Edits to a nanobody against Betabaculovirus ORF5

The target was ORF5 from Betabaculovirus, possibly a single domain of it: MDIIFDYEEQVEWNKLQDLHIYIKNNLDIDDVIKNLIDTIIKGLTEMINKENKKEILKNIGQLLQNTKDSYEREQQKNL

The starting nanobody, numbered sequentially along the chain rather than by an antibody scheme: QVQLQESGGGLVQAGGSLRLSCAASGNTSSIKYYGWYRQAPGKEREFVAAIILGRFTVYADSVKGRFTISRDNAKNTVYLQMNSLKPEDTAVYYCASDFIGYWGQGTQVTVSS

Every structure and every effect on binding described here was computed, and none was measured.

The first design made the edit Y33→R in the binder's CDR1, where the tyrosine had rested against target L36 and L63. It was predicted to bind far worse than the starting nanobody, which remained the current lead. The variant could not be placed reliably on the target. Two leucines offer nothing to balance a positive charge, so arginine was probably a poor substitute for an aromatic ring.

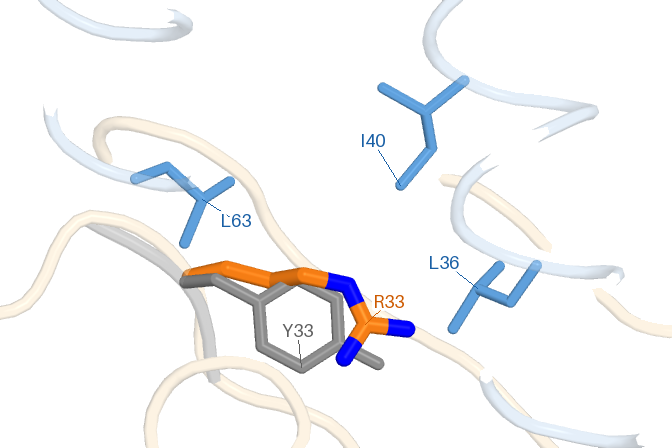
Y33→R laid onto the earlier design's pose near target L36, I40 and L63, with the old side chain in gray, the new one in orange and target residues in blue. Here and below, any dashes link polar atoms that lie close in one sampled model; only those that persist from model to model count as bonds in the text.

V58→A in CDR2 came together with D98→F in CDR3. The valine had only grazed target L36 and I40, while the aspartate had touched target L63 and hydrogen-bonded to target N66. The pair was predicted to bind far worse than the current lead, and no dependable pose emerged. Phenylalanine could not have kept the aspartate's side-chain hydrogen bonding, and alanine would have reached less far than valine, but the two effects could not be separated.

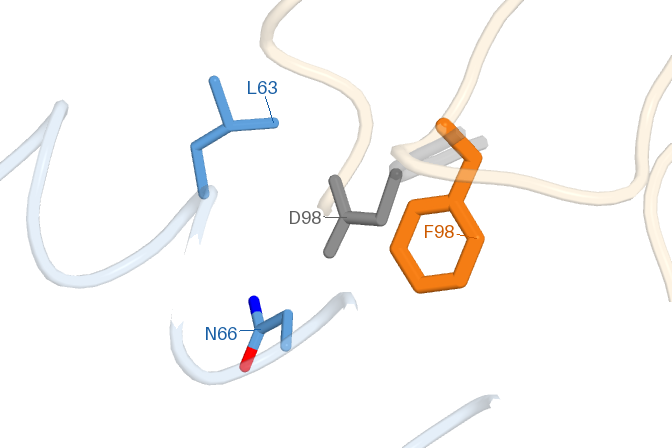
D98→F with target L63 and N66.

I100→S changed a CDR3 isoleucine that had sat among target I29, I33, T67 and Y71. The prediction was for far worse binding, with the nanobody's position left uncertain. A small polar serine would likely have left this mostly hydrophobic patch uncovered.

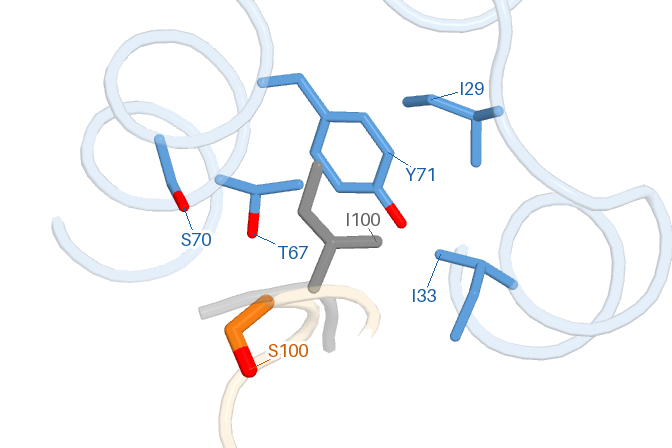
I100→S with target I29, I33, T67, S70 and Y71.

The next design combined I52→L in CDR2 with G101→A in CDR3. Binder I52 had leaned on target I40, and G101 had brushed target S70. This design was predicted to bind worse than the current lead and had no well-defined pose. Both edits were chemically mild, yet leucine branches at a different point from isoleucine, and alanine restricts a backbone that glycine leaves flexible. Either could have disturbed the fit.

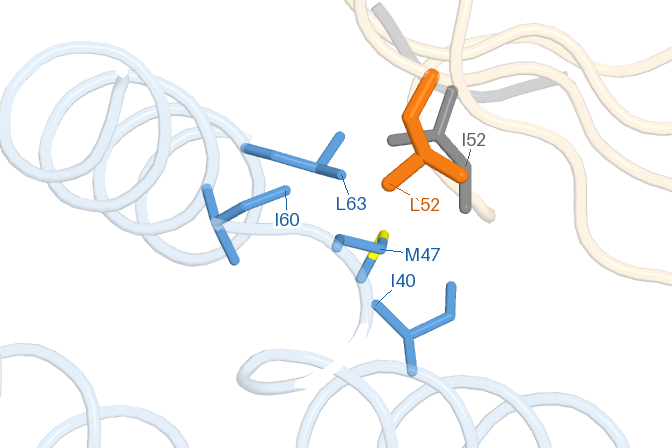
I52→L with target I40, M47, I60 and L63.

S30→A in CDR1 was paired with I100→E. The serine had made a backbone hydrogen bond to target N66, and the isoleucine had covered target I29, I33, T67 and Y71. Binding was predicted to be worse, and the model did not settle on a placement. Since alanine can make the same backbone bond, a charge brought against the hydrophobic patch was the likelier cause, although neither edit was tested alone.

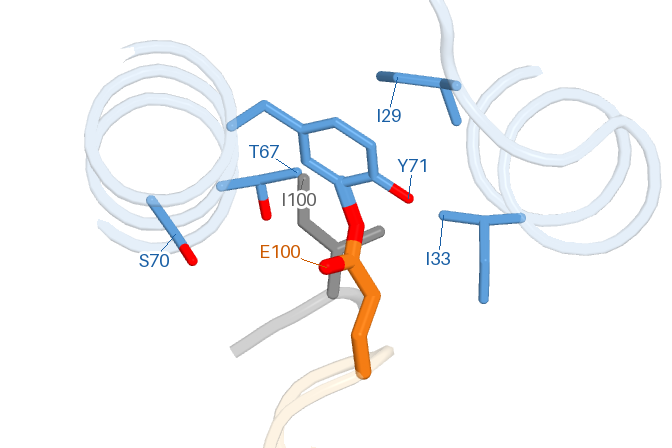
I100→E with target I29, I33, T67, S70 and Y71.

F99→Y added a hydroxyl to the CDR3 ring that had nestled between target helices, touching I33, L36, I37, I40, L63 and T67. The result was predicted to bind worse than the current lead. Without a trustworthy pose the hydroxyl could not be located, but such a nonpolar pocket probably had little room for it and no good hydrogen-bond partner.

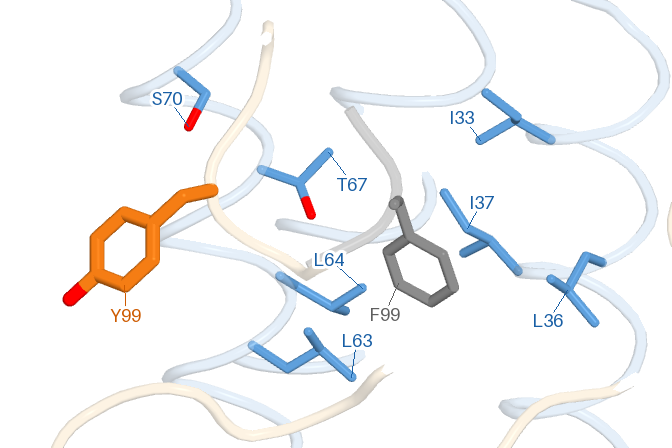
F99→Y laid onto the earlier design's pose, with target I33, L36, I37, L63, L64, T67 and S70.

K32→L in CDR1 was made alongside I100→L. The lysine had hydrogen-bonded to target N59 and lain against target Q62 and L63, and the isoleucine had touched target I29, I33, T67 and Y71. This design was predicted to bind better, so it became the current lead and both edits were carried forward. Binder L32 kept the contacts with Q62 and L63 but gave up the hydrogen bond. Binder L100 kept I29, T67 and Y71 while losing target I33, and binder D98 lost its hydrogen bond to N66. A gain despite fewer polar bonds suggested that hydrophobic fit mattered more here, though this design alone could not show which leucine was responsible.

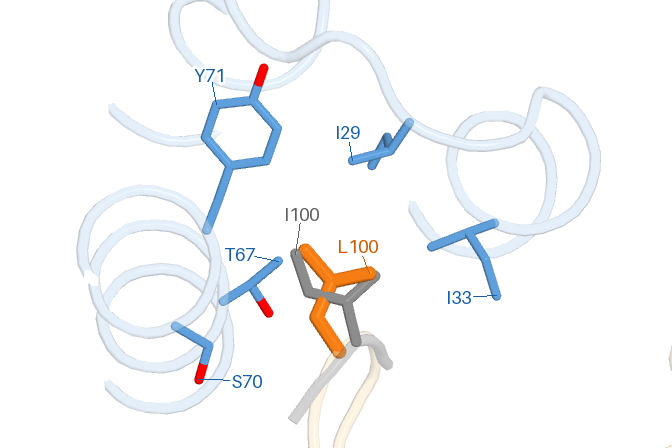
I100→L with target I29, I33, T67, S70 and Y71.

Y33→K, made on the new lead, replaced the tyrosine that lay against target L36 and L63. Far worse binding was predicted, and there was no credible pose to inspect. As with arginine, a flexible charged chain seemed unable to stand in for a flat ring on this nonpolar surface.

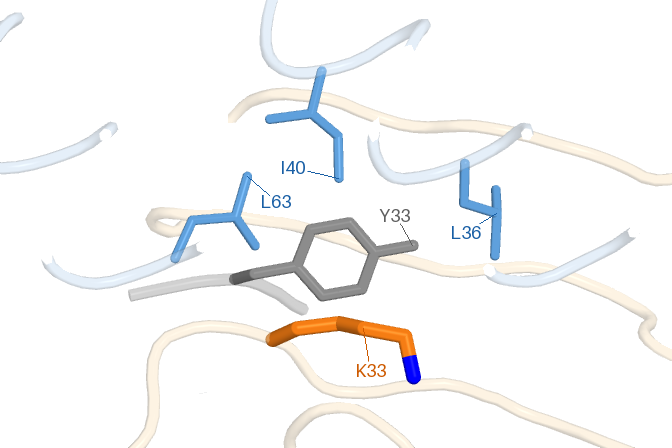
Y33→K with target L36, I40 and L63.

I52→V and F56→D both fell in CDR2. The isoleucine had contacted target I40, and the phenylalanine had rested on target M47 and I56. Together they were predicted to bind far worse than the current lead, and the arrangement of the complex was unresolved. Putting a carboxylate beside methionine and isoleucine looked like the harsher change, but the shorter valine may also have cost some packing.

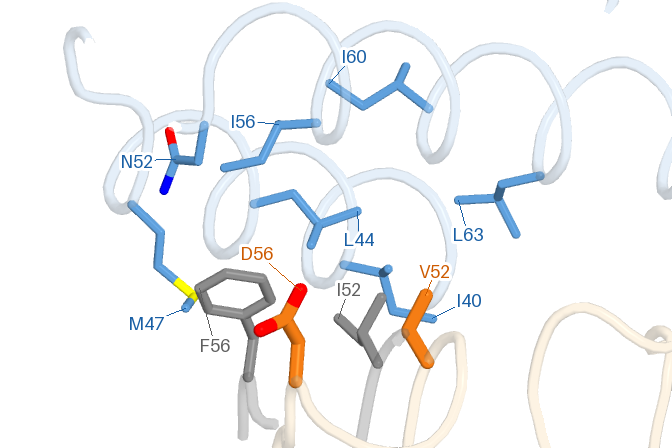
F56→D and I52→V with target I40, L44, M47, N52, I56, I60 and L63.

T57→P altered a CDR2 threonine that had no consistent contact with the target. The design was predicted to bind about as well as the current lead, and the edit was not kept. Proline made no lasting contact either. The loop apparently tolerated a stiffer backbone at this position without gaining from it.

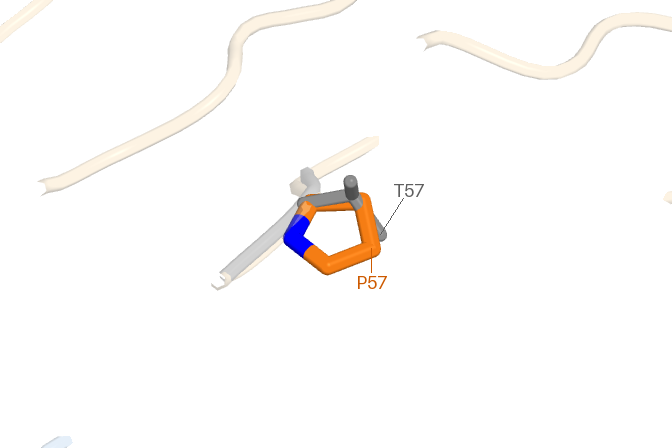
T57→P, with no target residue close enough to be drawn.

V58→T was combined with D98→N. In the current lead, the valine lightly touched target L36 and I40, and the aspartate lay against target L63. The pair was predicted to bind far worse and could not be docked with any certainty. Both edits roughly preserved size, so added polarity at binder position 58 or lost charge at 98 may have mattered. The modest original contacts did not explain so large a drop, and because these two positions were only ever edited together, neither could be singled out.

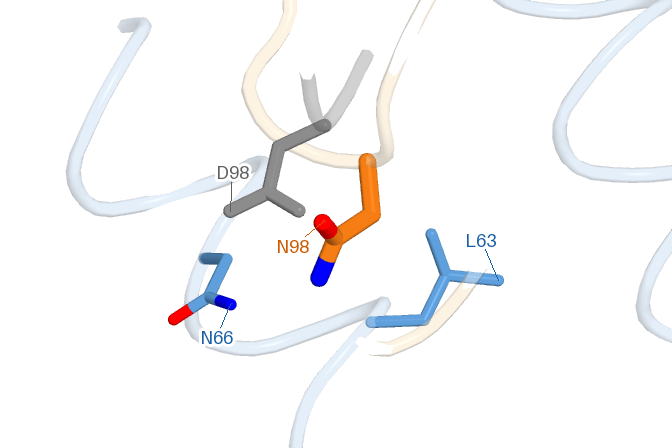
D98→N with target L63 and N66.

F99→S removed the ring that had filled the pocket formed by target I33, L36, I37, I40, L63 and T67. Compared with the current lead, this was predicted to bind far worse. No convincing pose remained, and serine presumably left the pocket largely empty. Taken with the tyrosine variant, this suggested that the site needed a side chain that was both large and fully nonpolar.

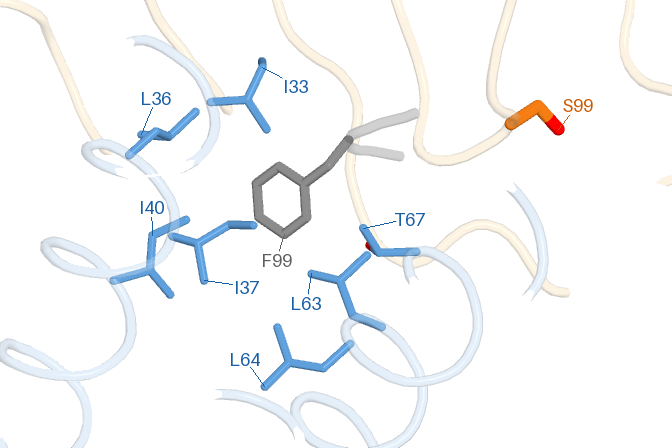
F99→S laid onto the earlier design's pose, with target I33, L36, I37, I40, L63, L64 and T67.

L32→K restored the original lysine in place of the leucine touching target Q62 and L63, while leaving binder L100 as it was. The reversion was predicted to bind far worse than the current lead. Lysine regained the hydrogen bond to target N59 and lay against N59 and Q62, but no longer against L63. Nearby, binder Y33 picked up target I40, and binder L53 moved from target I60 to I56. Covering L63 with a nonpolar side chain was apparently worth more than the hydrogen bond. Because this design isolated position 32, it pointed to K32→L as the source of the earlier gain and gave no sign that I100→L helped by itself.

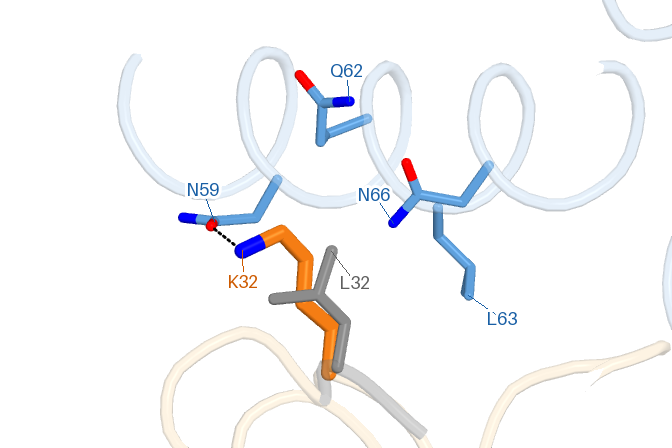
L32→K with target N59, Q62, L63 and N66.

R55→K and T57→P were made together in CDR2. The arginine had made only glancing contact with target E55 and I56, and the threonine had no regular partner. The design was predicted to bind worse, so the current lead stood. Lysine formed a salt bridge with target E55, and proline again stayed clear of the target. As T57→P alone had made little difference, the lysine or the combination was probably responsible. The contacts did not account for the loss, but a new salt bridge evidently did not guarantee a better prediction.

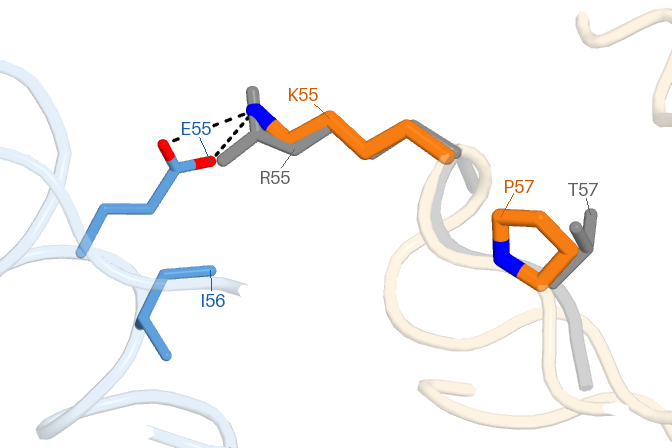
R55→K and T57→P with target E55 and I56.

L53→A shortened a CDR2 leucine that had pressed against target N59 and I60. This design was predicted to bind far better and became the current lead, retaining L32 and L100. The alanine only skimmed N59, but contacts shifted across the interface. Binder Y33 traded target L36 for I40, framework Y37 traded target I33 for L36, and framework F47 gained target T39, while binder F99 lost target I33. The leucine may have acted as a wedge, so that trimming it let the rest of the nanobody settle more closely onto the helices.

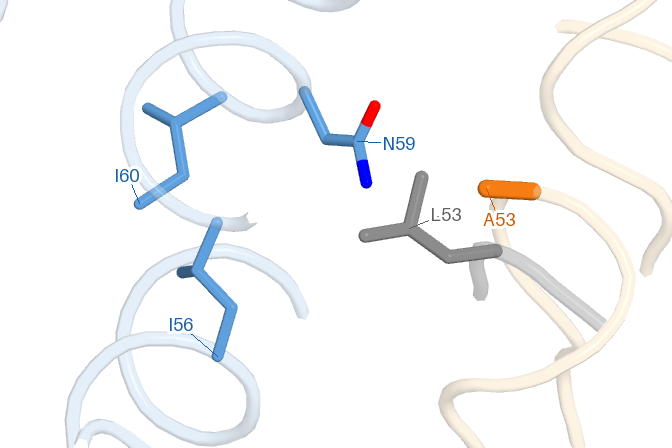
L53→A with target I56, N59 and I60.

I52→R replaced an isoleucine that, in this lead, touched target I40, L44, N59 and L63. It was predicted to bind far worse, and the edit was dropped. The model found no reliable placement, probably because a long, charged side chain could not be accommodated in such an enclosed and mostly hydrophobic site.

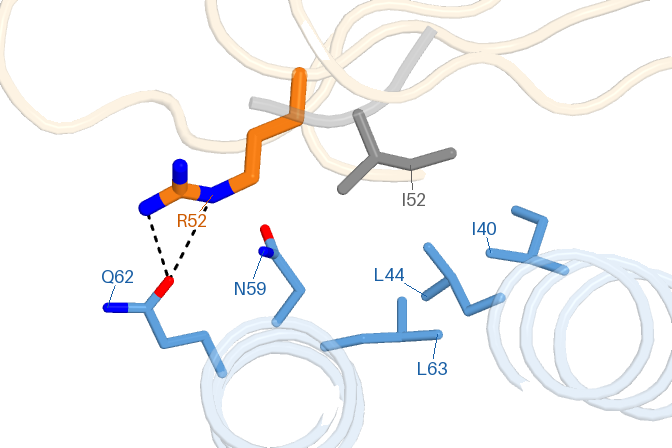
I52→R with target I40, L44, N59, Q62 and L63.

The best design overall carried K32→L, L53→A and I100→L. It was predicted to bind far better than the starting nanobody, with moderate confidence in the modelled interface.

Its sequence was: QVQLQESGGGLVQAGGSLRLSCAASGNTSSILYYGWYRQAPGKEREFVAAIIAGRFTVYADSVKGRFTISRDNAKNTVYLQMNSLKPEDTAVYYCASDFLGYWGQGTQVTVSS

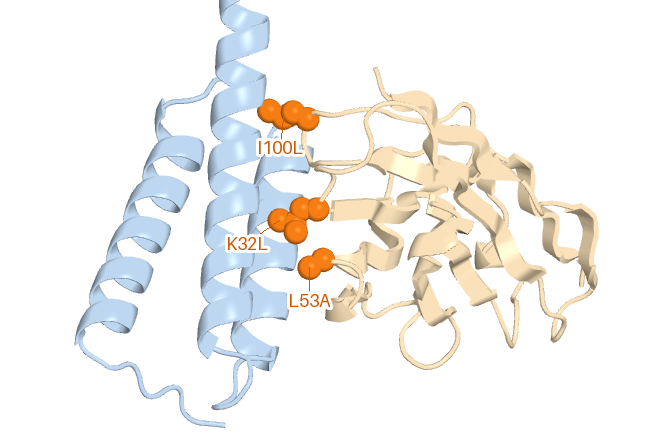
The whole final complex, with the target in pale blue, the binder in pale orange and the side chains that differ from the start as orange spheres.

Against this target, the predictions favored well-fitted hydrophobic cover of the helical surface around L36, I40 and L63. Binder position 99 did best with phenylalanine, set against target L36, I37, I40 and L63. Position 33 favored tyrosine over positively charged residues, and position 32 favored leucine, which met target N59, Q62 and L63. Position 100 suited a branched nonpolar residue against target I29, T67 and Y71. In CDR2, the best model kept isoleucine at 52 and a small alanine at 53, with binder F56 spanning target L44, M47, N52, E55 and I56. Binder V58 and framework Y37 and F47 extended the nonpolar contact, and binder R55 formed a salt bridge with target E55.

The predictions disfavored charge at binder positions 32, 33 and 52, polar side chains at 99 and 100, and the bulk of leucine at 53. Paired edits also advised caution with binder R55, F56, V58 and D98. More contacts at a single residue were not always favored, since the predicted gains came from giving up a hydrogen bond and from shortening a side chain.